The starting design was a 67-residue minibinder that sat with its second and third helices, and the loop between them, against a largely helical face of a TOPRIM domain protein from Parvarchaeum.

Target: MNRKCLGEIVKDIRNNSQDSVIIVEGKRDKNALRNVGISCPSIIQVSYKNNNQIYNEVLSYNREKVILMYDNDRTGETKYFKLKRFFEGLGMNLLDYRRALKNAGITYIEEIDDHLAH

Starting design: SKEEREEIVREMEETLEKIEKLGNEEATKFYQLKLDRVRKHENAPVEDLREILEDFKRTLEEEEKKQ

Predicted complex (target, then binder):
Amino acid sequence: MNRKCLGEIVKDIRNNSQDSVIIVEGKRDKNALRNVGISCPSIIQVSYKNNNQIYNEVLSYNREKVILMYDNDRTGETKYFKLKRFFEGLGMNLLDYRRALKNAGITYIEEIDDHLAH
Amino acid sequence: SKEEREEIVREMEETLEKIEKLGNEEATKFYQLKLDRVRKHENAPVEDLREILEDFKRTLEEEEKKQ
């Protein structure tokens, strides 16, 4: 079975972004998503925020779906699973693209626009 | 534990009542929403609930300073 290509993954994220809050670590990640057409106002940068601060921001958008866009390195994985556990314990609906992005060759979210442009 | 969870939820309830008496309707509505979600999702780890309780308490302190 062939895995999804990066373009298909980005299209799916773009389609779901209209009803989701998207969580990225920093500004370069947010810019990369916008460069590939994921430009909803509910993209939250979470560097230096604890899980409850992130949760409060997510709740302020009044959306039921959340997409966690952390880097696929060790540090990003740790942050991802901690926040995933926190949100799942409170009944948030998480859309998970982590494995698909890794299989498409993405380690750092800020790389997505470069990979897709070629 | 369920006992630890129930104690934390009770403290959230008590803290929210104090926030409500101070008159900030927007904060009351927001923290009522958070309390309702905690009550609905019984599987949340206790350590996460303690983080949320600290947020309730910090907000109460901030509202008290406005008096």

From the binder's second helix, F30 and K34 lay against the target's Y55 to L59 stretch, and R37 formed a salt bridge with target E64. The loop rested on target G89 to G91. On the third helix, E47 and D48 paired with target R85, I52 covered target F86 and L90, and D55 hydrogen-bonded to target N52 and N56.

All structures and binding effects here were computed, and only experiments could confirm them. Each round made two swaps in the parent, the best design so far, and they were kept only if predicted binding improved.

Round 1 changed L to K at position 33, which had no steady contact, and I to F at position 52, which touched target F86 and L90. Predicted binding was much stronger, and this became the parent. K33 lay against target L59, while F52 kept the old contacts and also reached target N52 and Y55. The larger ring probably filled this partly aromatic patch better, though K33 may have shared the credit.

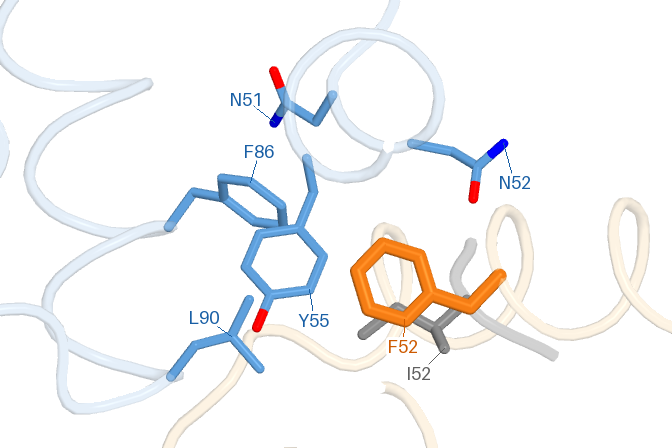
I to F at position 52 by target N52, Y55, F86 and L90, with the old side chain gray, the new one orange and target residues blue. In every panel, a dashed line is a polar contact in that particular model; a bond that most other predictions lack is treated as absent in the text.

Round 2 swapped H to A at position 41, a loop residue on target L90 and G91, and T to V at position 59, which had no steady contact. Predicted binding was about the same, so the parent stayed. A41 still touched L90, and V59 made no lasting contact. Binder K33 gained a hydrogen bond to the target backbone while R37 and A44 lost theirs. The histidine ring appeared dispensable.

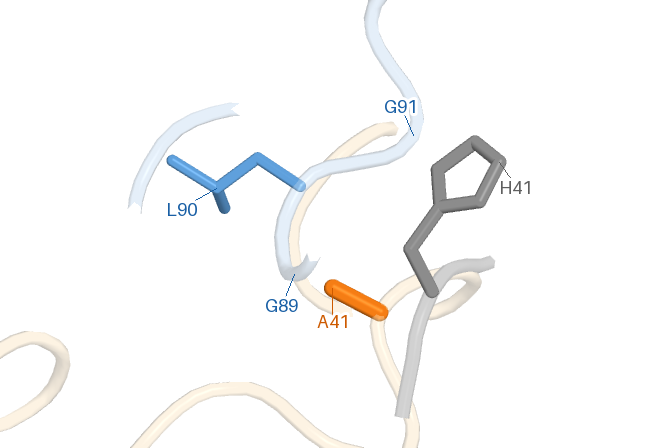
H to A at position 41, with target G89, L90 and G91.

In round 3 came A to D at position 44 and D to A at position 48. A44 had touched target L90 and bonded backbone to backbone with G89, while D48 had hydrogen-bonded to target N51 and leaned on F86. Predicted binding was far weaker, and the variant could not be placed reliably. Either a charge beside L90 or the loss of the aspartate's contacts could have been responsible.

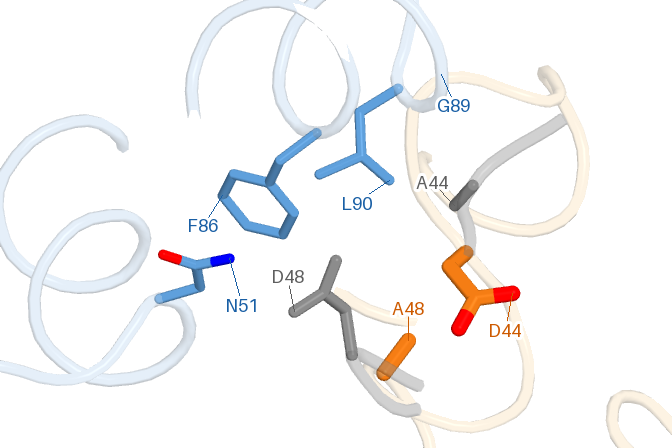
A to D at position 44 and D to A at position 48, laid onto the parent's pose, with target N51, F86, G89 and L90.

Round 4 tried K to R at position 34 and H to R at position 41. The lysine had hydrogen-bonded to target N52 and N56 and lain along Y55 and L59, and the histidine had rested on L90 and G91. The pair left predicted binding much weaker, with no trustworthy pose. Arginine preserved the charge at 34, but its broad tip may not have fitted where lysine's did.

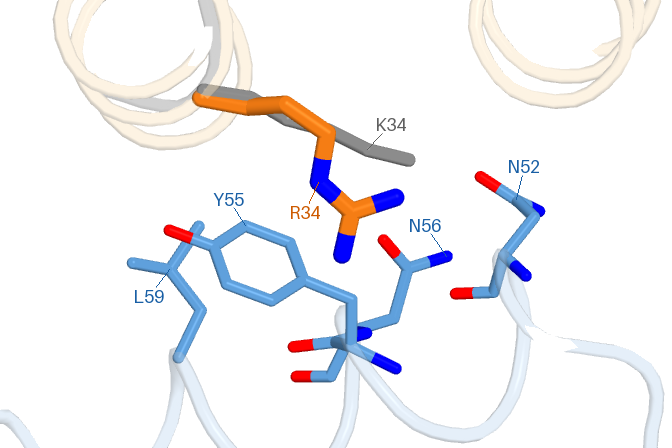
K to R at position 34, laid onto the parent's pose, with target N52, Y55, N56 and L59.

Round 5 combined H to F at position 41, over target L90 and G91, with D to A at position 55, which hydrogen-bonded to target N52 and N56. Predicted binding was much weaker, and no dependable pose emerged. Alanine could not supply those bonds, a plausible cost that could not be separated from the effect of the phenylalanine.

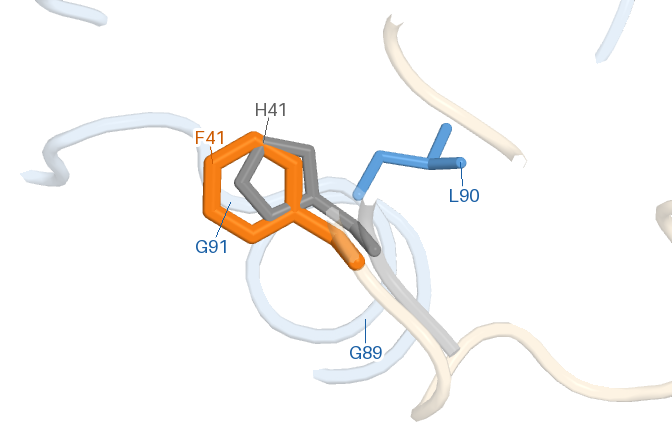
H to F at position 41, with target G89, L90 and G91.

Round 6 returned to H to A at position 41, on target L90 and G91, this time with P to L at position 45, which touched target R85. Predicted binding was stronger, and both swaps entered the parent. A41 kept L90 and L45 kept R85. Binder K33 now hydrogen-bonded to target N62 and the backbone of L59, and R37 moved from L90 to L59. Given round 2, leucine was the likelier contributor, perhaps by freeing the loop from proline's constraint, but it was never tested alone.

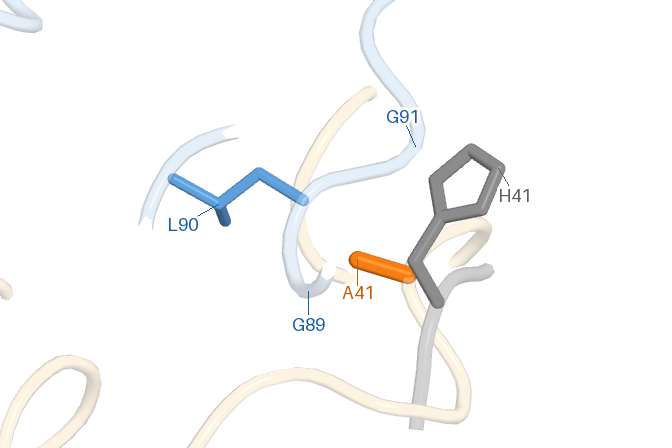
H to A at position 41, near target G89, L90 and G91.

The swaps in round 7 were F to N at position 30, which covered target N56 and L59, and K to F at position 34, which bonded to target N52 and N56. The result was far weaker predicted binding. N30 touched target S60, F34 met L59, F86 and L90, and binder K33 lost its contacts. The new nonpolar contacts apparently did not repay the loss of the lysine's bonds and the ring at 30.

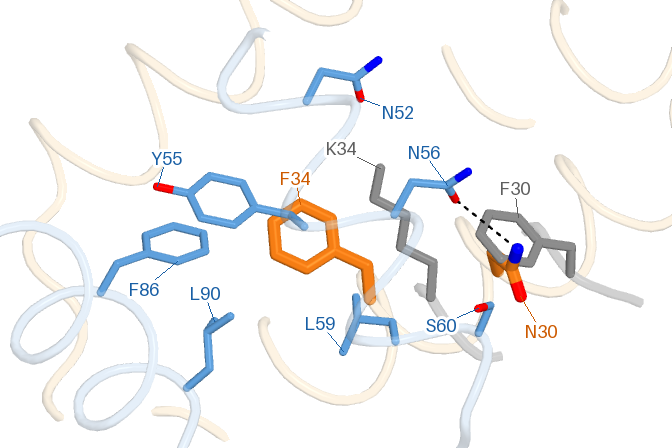
F to N at position 30 and K to F at position 34, with target N52, Y55, N56, L59, S60, F86 and L90.

Round 8 made the swaps A to D at position 41, next to target L90, and A to R at position 44, whose backbone bonded to target G89. Predicted binding became much weaker, and the pose was uncertain. Charged groups are costly to strip of water, and the leucine and glycines here probably offered little in return.

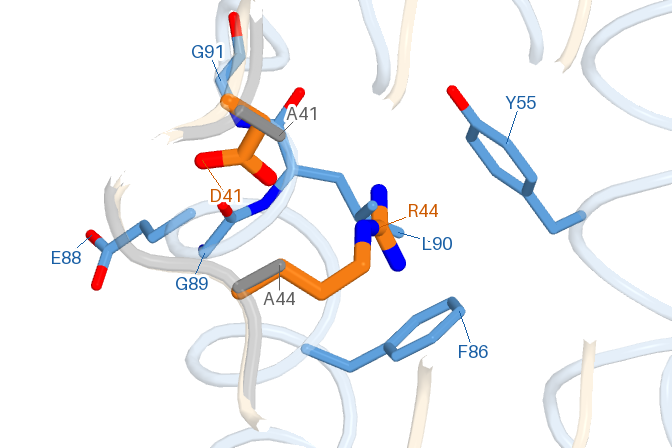
A to D at position 41 and A to R at position 44, laid onto the parent's pose, with target F86, E88, G89, L90 and G91.

Round 9 paired K to R at position 34, the partner of target N52 and N56, with R to Q at position 58, which only grazed N52. Predicted binding was far weaker, again without a reliable pose. Since R58 had been peripheral and round 4 had gone the same way, suspicion fell on the arginine at 34.

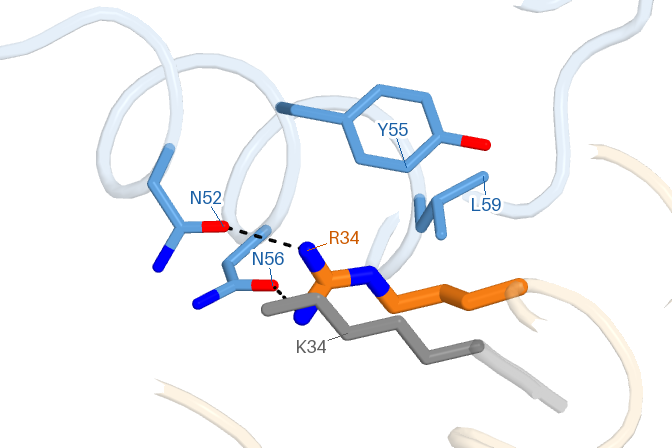
K to R at position 34, among target N52, Y55, N56 and L59.

In round 10, F to I at position 30 accompanied K to F at position 34, replacing residues that both touched target N56 and L59. Much weaker binding was predicted, and the binder shifted. I30 only brushed target L59 and S60, F34 lay on L59 and L90, and binder K33 lost its hold. Keeping 30 nonpolar did not rescue the design, plausibly because the lysine's hydrogen bonds were still missing.

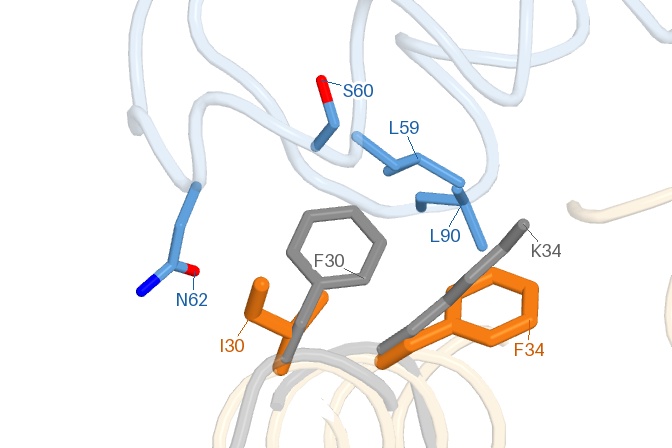
F to I at position 30 and K to F at position 34, with the parent laid onto the new pose, by target L59, S60, N62 and L90.

Round 11 took the same pair over target N56 and L59, swapping F to L at position 30 and K to I at position 34. Predicted binding was again far weaker. L30 touched target Y55 and N56, while I34 reached only L59. Isoleucine could mimic part of lysine's carbon chain, but the target's asparagines probably needed the amine.

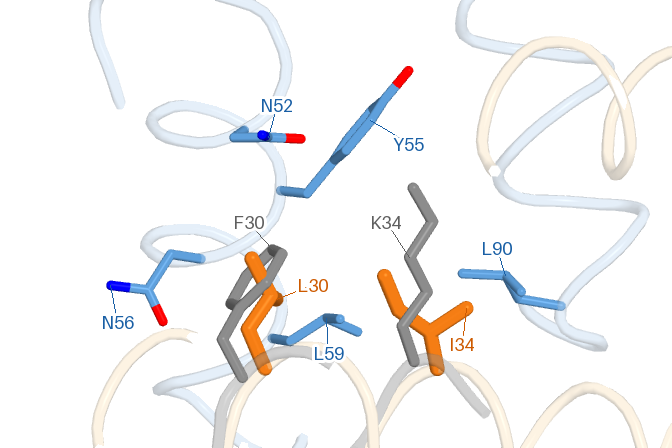
F to L at position 30 and K to I at position 34, with the parent laid onto the new pose, by target N52, Y55, N56, L59 and L90.

Round 12 changed F to E at position 52, which spanned target N52, Y55, F86 and L90, and D to E at position 55, which bonded to target N56. This made predicted binding much weaker, and no pose could be trusted. A carboxylate in the nonpolar patch was the likelier problem, though the longer acid at 55 may have added to it.

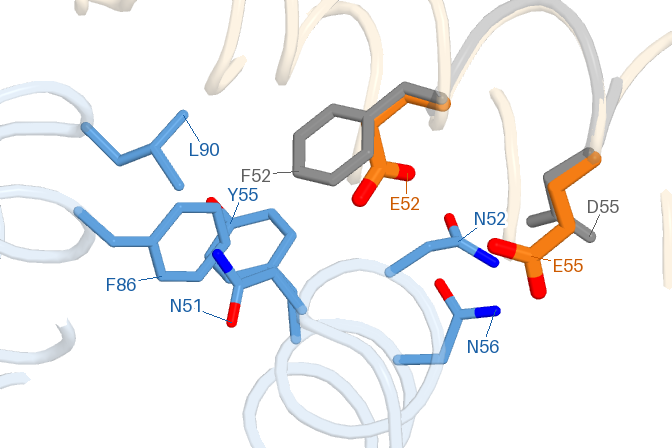
F to E at position 52 and D to E at position 55, laid onto the parent's pose, with target N52, Y55, N56, F86 and L90.

Round 13 tested R to A at position 37, which lay on target L59, and R to V at position 58, at the fringe of target N52. Predicted binding was weaker. A37 hardly reached target Y55, V58 had no steady contact, and binder K33 lost its bond to target N62. The long chain of R37 may have helped to cover L59.

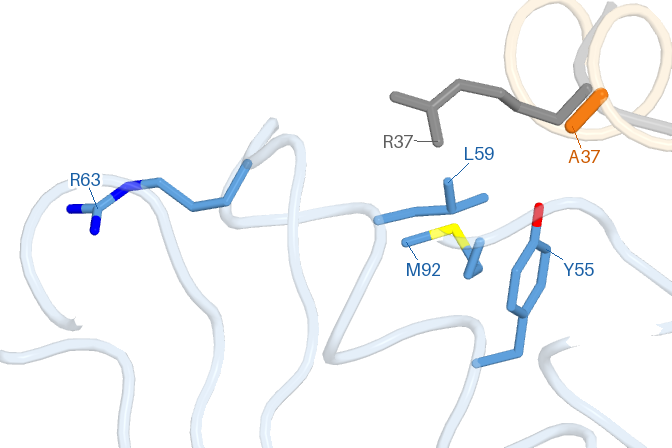
R to A at position 37, with target Y55, L59, R63 and M92.

Round 14 brought K to L at position 34 and D to E at position 55, where both old residues hydrogen-bonded to target N56 and contacted N52. Predicted binding came out far weaker, and the pose moved. L34 only skimmed target L59 and L90, E55 touched N52 without bonding to N56, and binder K33 lost its contacts. Giving up both bonds to N56 likely loosened the binder's register.

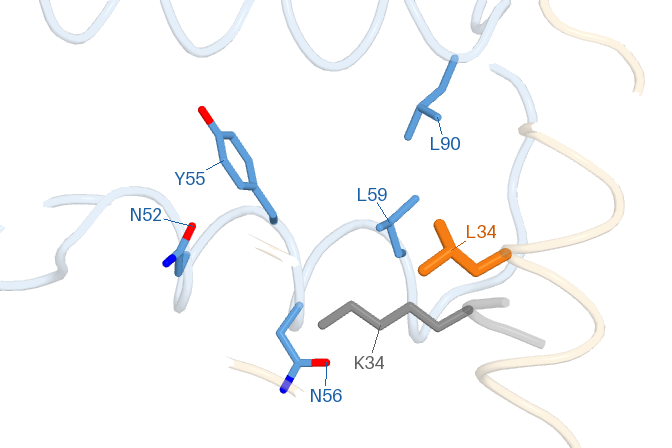
K to L at position 34, with target N52, Y55, N56, L59 and L90.

Round 15 swapped A to S at position 41, on target L90, and F to L at position 52, on target N52, Y55, F86 and L90. The variant's predicted binding was much weaker. S41 added a hydrogen bond to the backbone of target G89, but L52 fell short of target N52, and binder K33 and R37 no longer packed against L59. Leucine perhaps filled the patch less fully than the ring had.

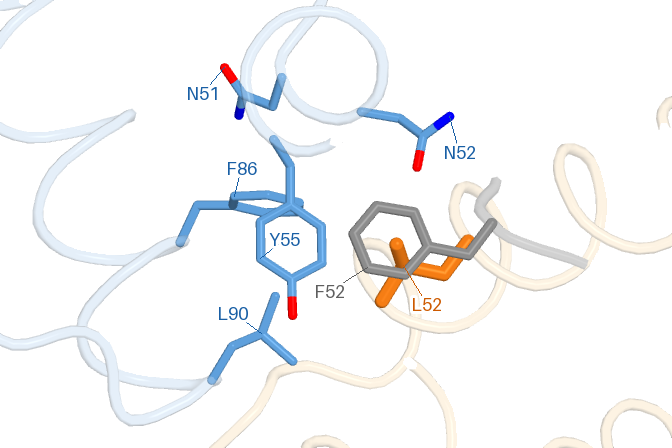
F to L at position 52, with target N52, Y55, F86 and L90.

Round 16 joined K to V at position 34, bonded to target N52 and N56, with F to Y at position 52, seated between target N52, Y55, F86 and L90. Predicted binding was far weaker. V34 touched only target L59, and binder Y52 bonded to N56 but left N52 and L90. The hydroxyl may have drawn the ring out of place, although losing the lysine could have sufficed.

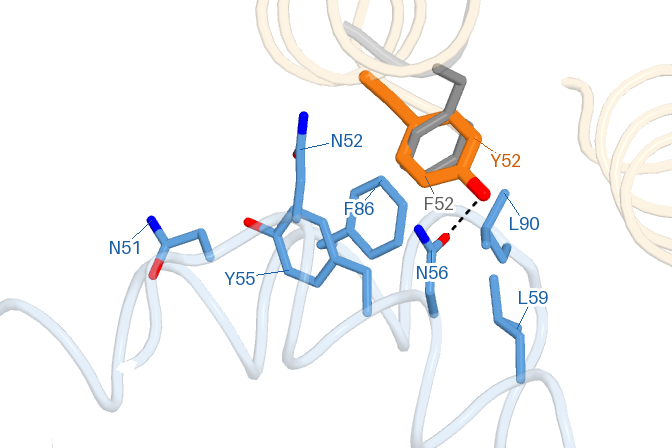
F to Y at position 52, with target N52, Y55, N56, L59, F86 and L90.

Round 17 restored two starting residues, with K to L at position 33, bonded to target N62 and the L59 backbone, and F to I at position 52, in the patch around target Y55 and F86. Predicted binding turned much weaker. L33 touched L59 but formed no hydrogen bonds, and I52 reached only F86 and L90. This supported the round 1 pair without separating its members.

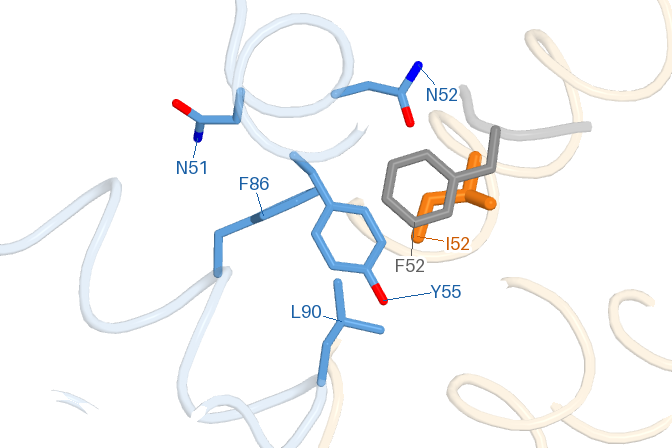
F to I at position 52, with target N52, Y55, F86 and L90.

In round 18 the swaps were A to L at position 41, against target L90, and L to M at position 45, against target R85. Far weaker predicted binding followed. L41 still touched only L90, M45 lost steady contact, and binder R37 turned from target L59 to Y55. Extra bulk at 41 seemed to buy nothing, but the contacts did not fully explain so large a drop.

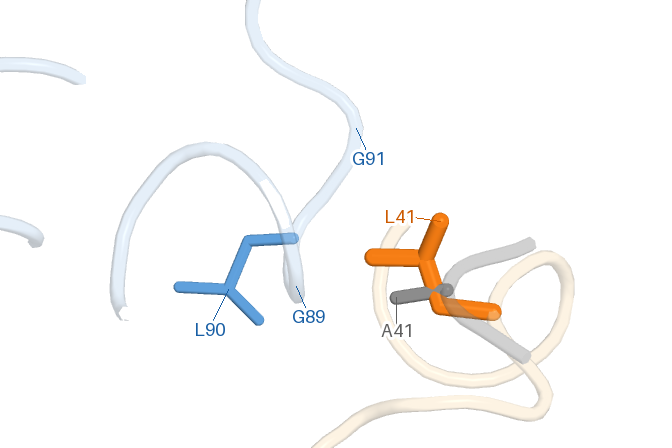
A to L at position 41, with target G89, L90 and G91.

Round 19 changed A to L at position 44, backbone-bonded to target G89, and L to Y at position 45, on target R85. Predicted binding was weaker. L44 met target F86 and L90, and Y45 hydrogen-bonded to R85, but the bond to G89 disappeared, as did the contact between binder R37 and target L59. The bulkier loop may have sat differently, giving up more than it gained.

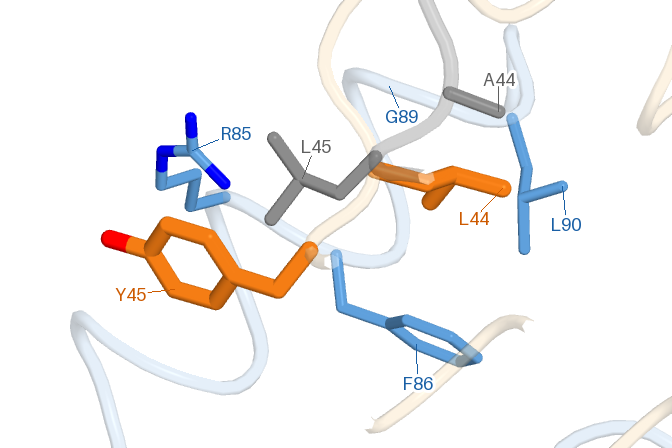
A to L at position 44 and L to Y at position 45, with target R85, F86, G89 and L90.

The round 6 design was therefore the best, carrying K33, A41, L45 and F52. Its interface was modelled with confidence, and its predicted binding was far stronger than that of the start.

Final design: SKEEREEIVREMEETLEKIEKLGNEEATKFYQKKLDRVRKAENALVEDLREFLEDFKRTLEEEEKKQ

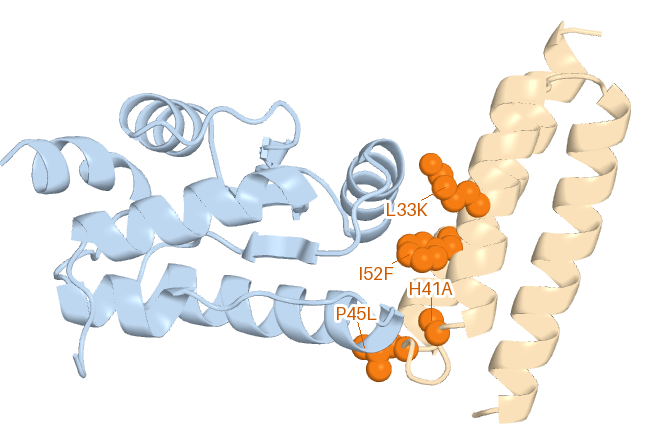
The whole final complex, with the target pale blue, the binder pale orange and the side chains that differ from the start as orange spheres.

Because swaps came in pairs, the preferences at single positions remained inferences. The predictions favored phenylalanine at binder position 52, filling the patch formed by target Y55, F86 and L90. Beside it they favored lysine at 34 and aspartate at 55 to engage target N52 and N56. Every variant that replaced any of these had much weaker predicted binding, even with close relatives such as arginine for lysine.

Around target L59, the predictions favored a ring at binder position 30 and long chains at 33 and 37, with K33 also bonding to target N62. In the loop they favored alanine at 41, alanine at 44 with its backbone meeting target G89, and leucine at 45 against target R85, followed by D48 on target F86. They argued against nonpolar replacements at 34, charge at 52, and charged or bulky nonpolar side chains at 41 and 44. A salt bridge to target R85 was no guide to quality, since it appeared in several designs with much weaker predicted binding and was absent from the best.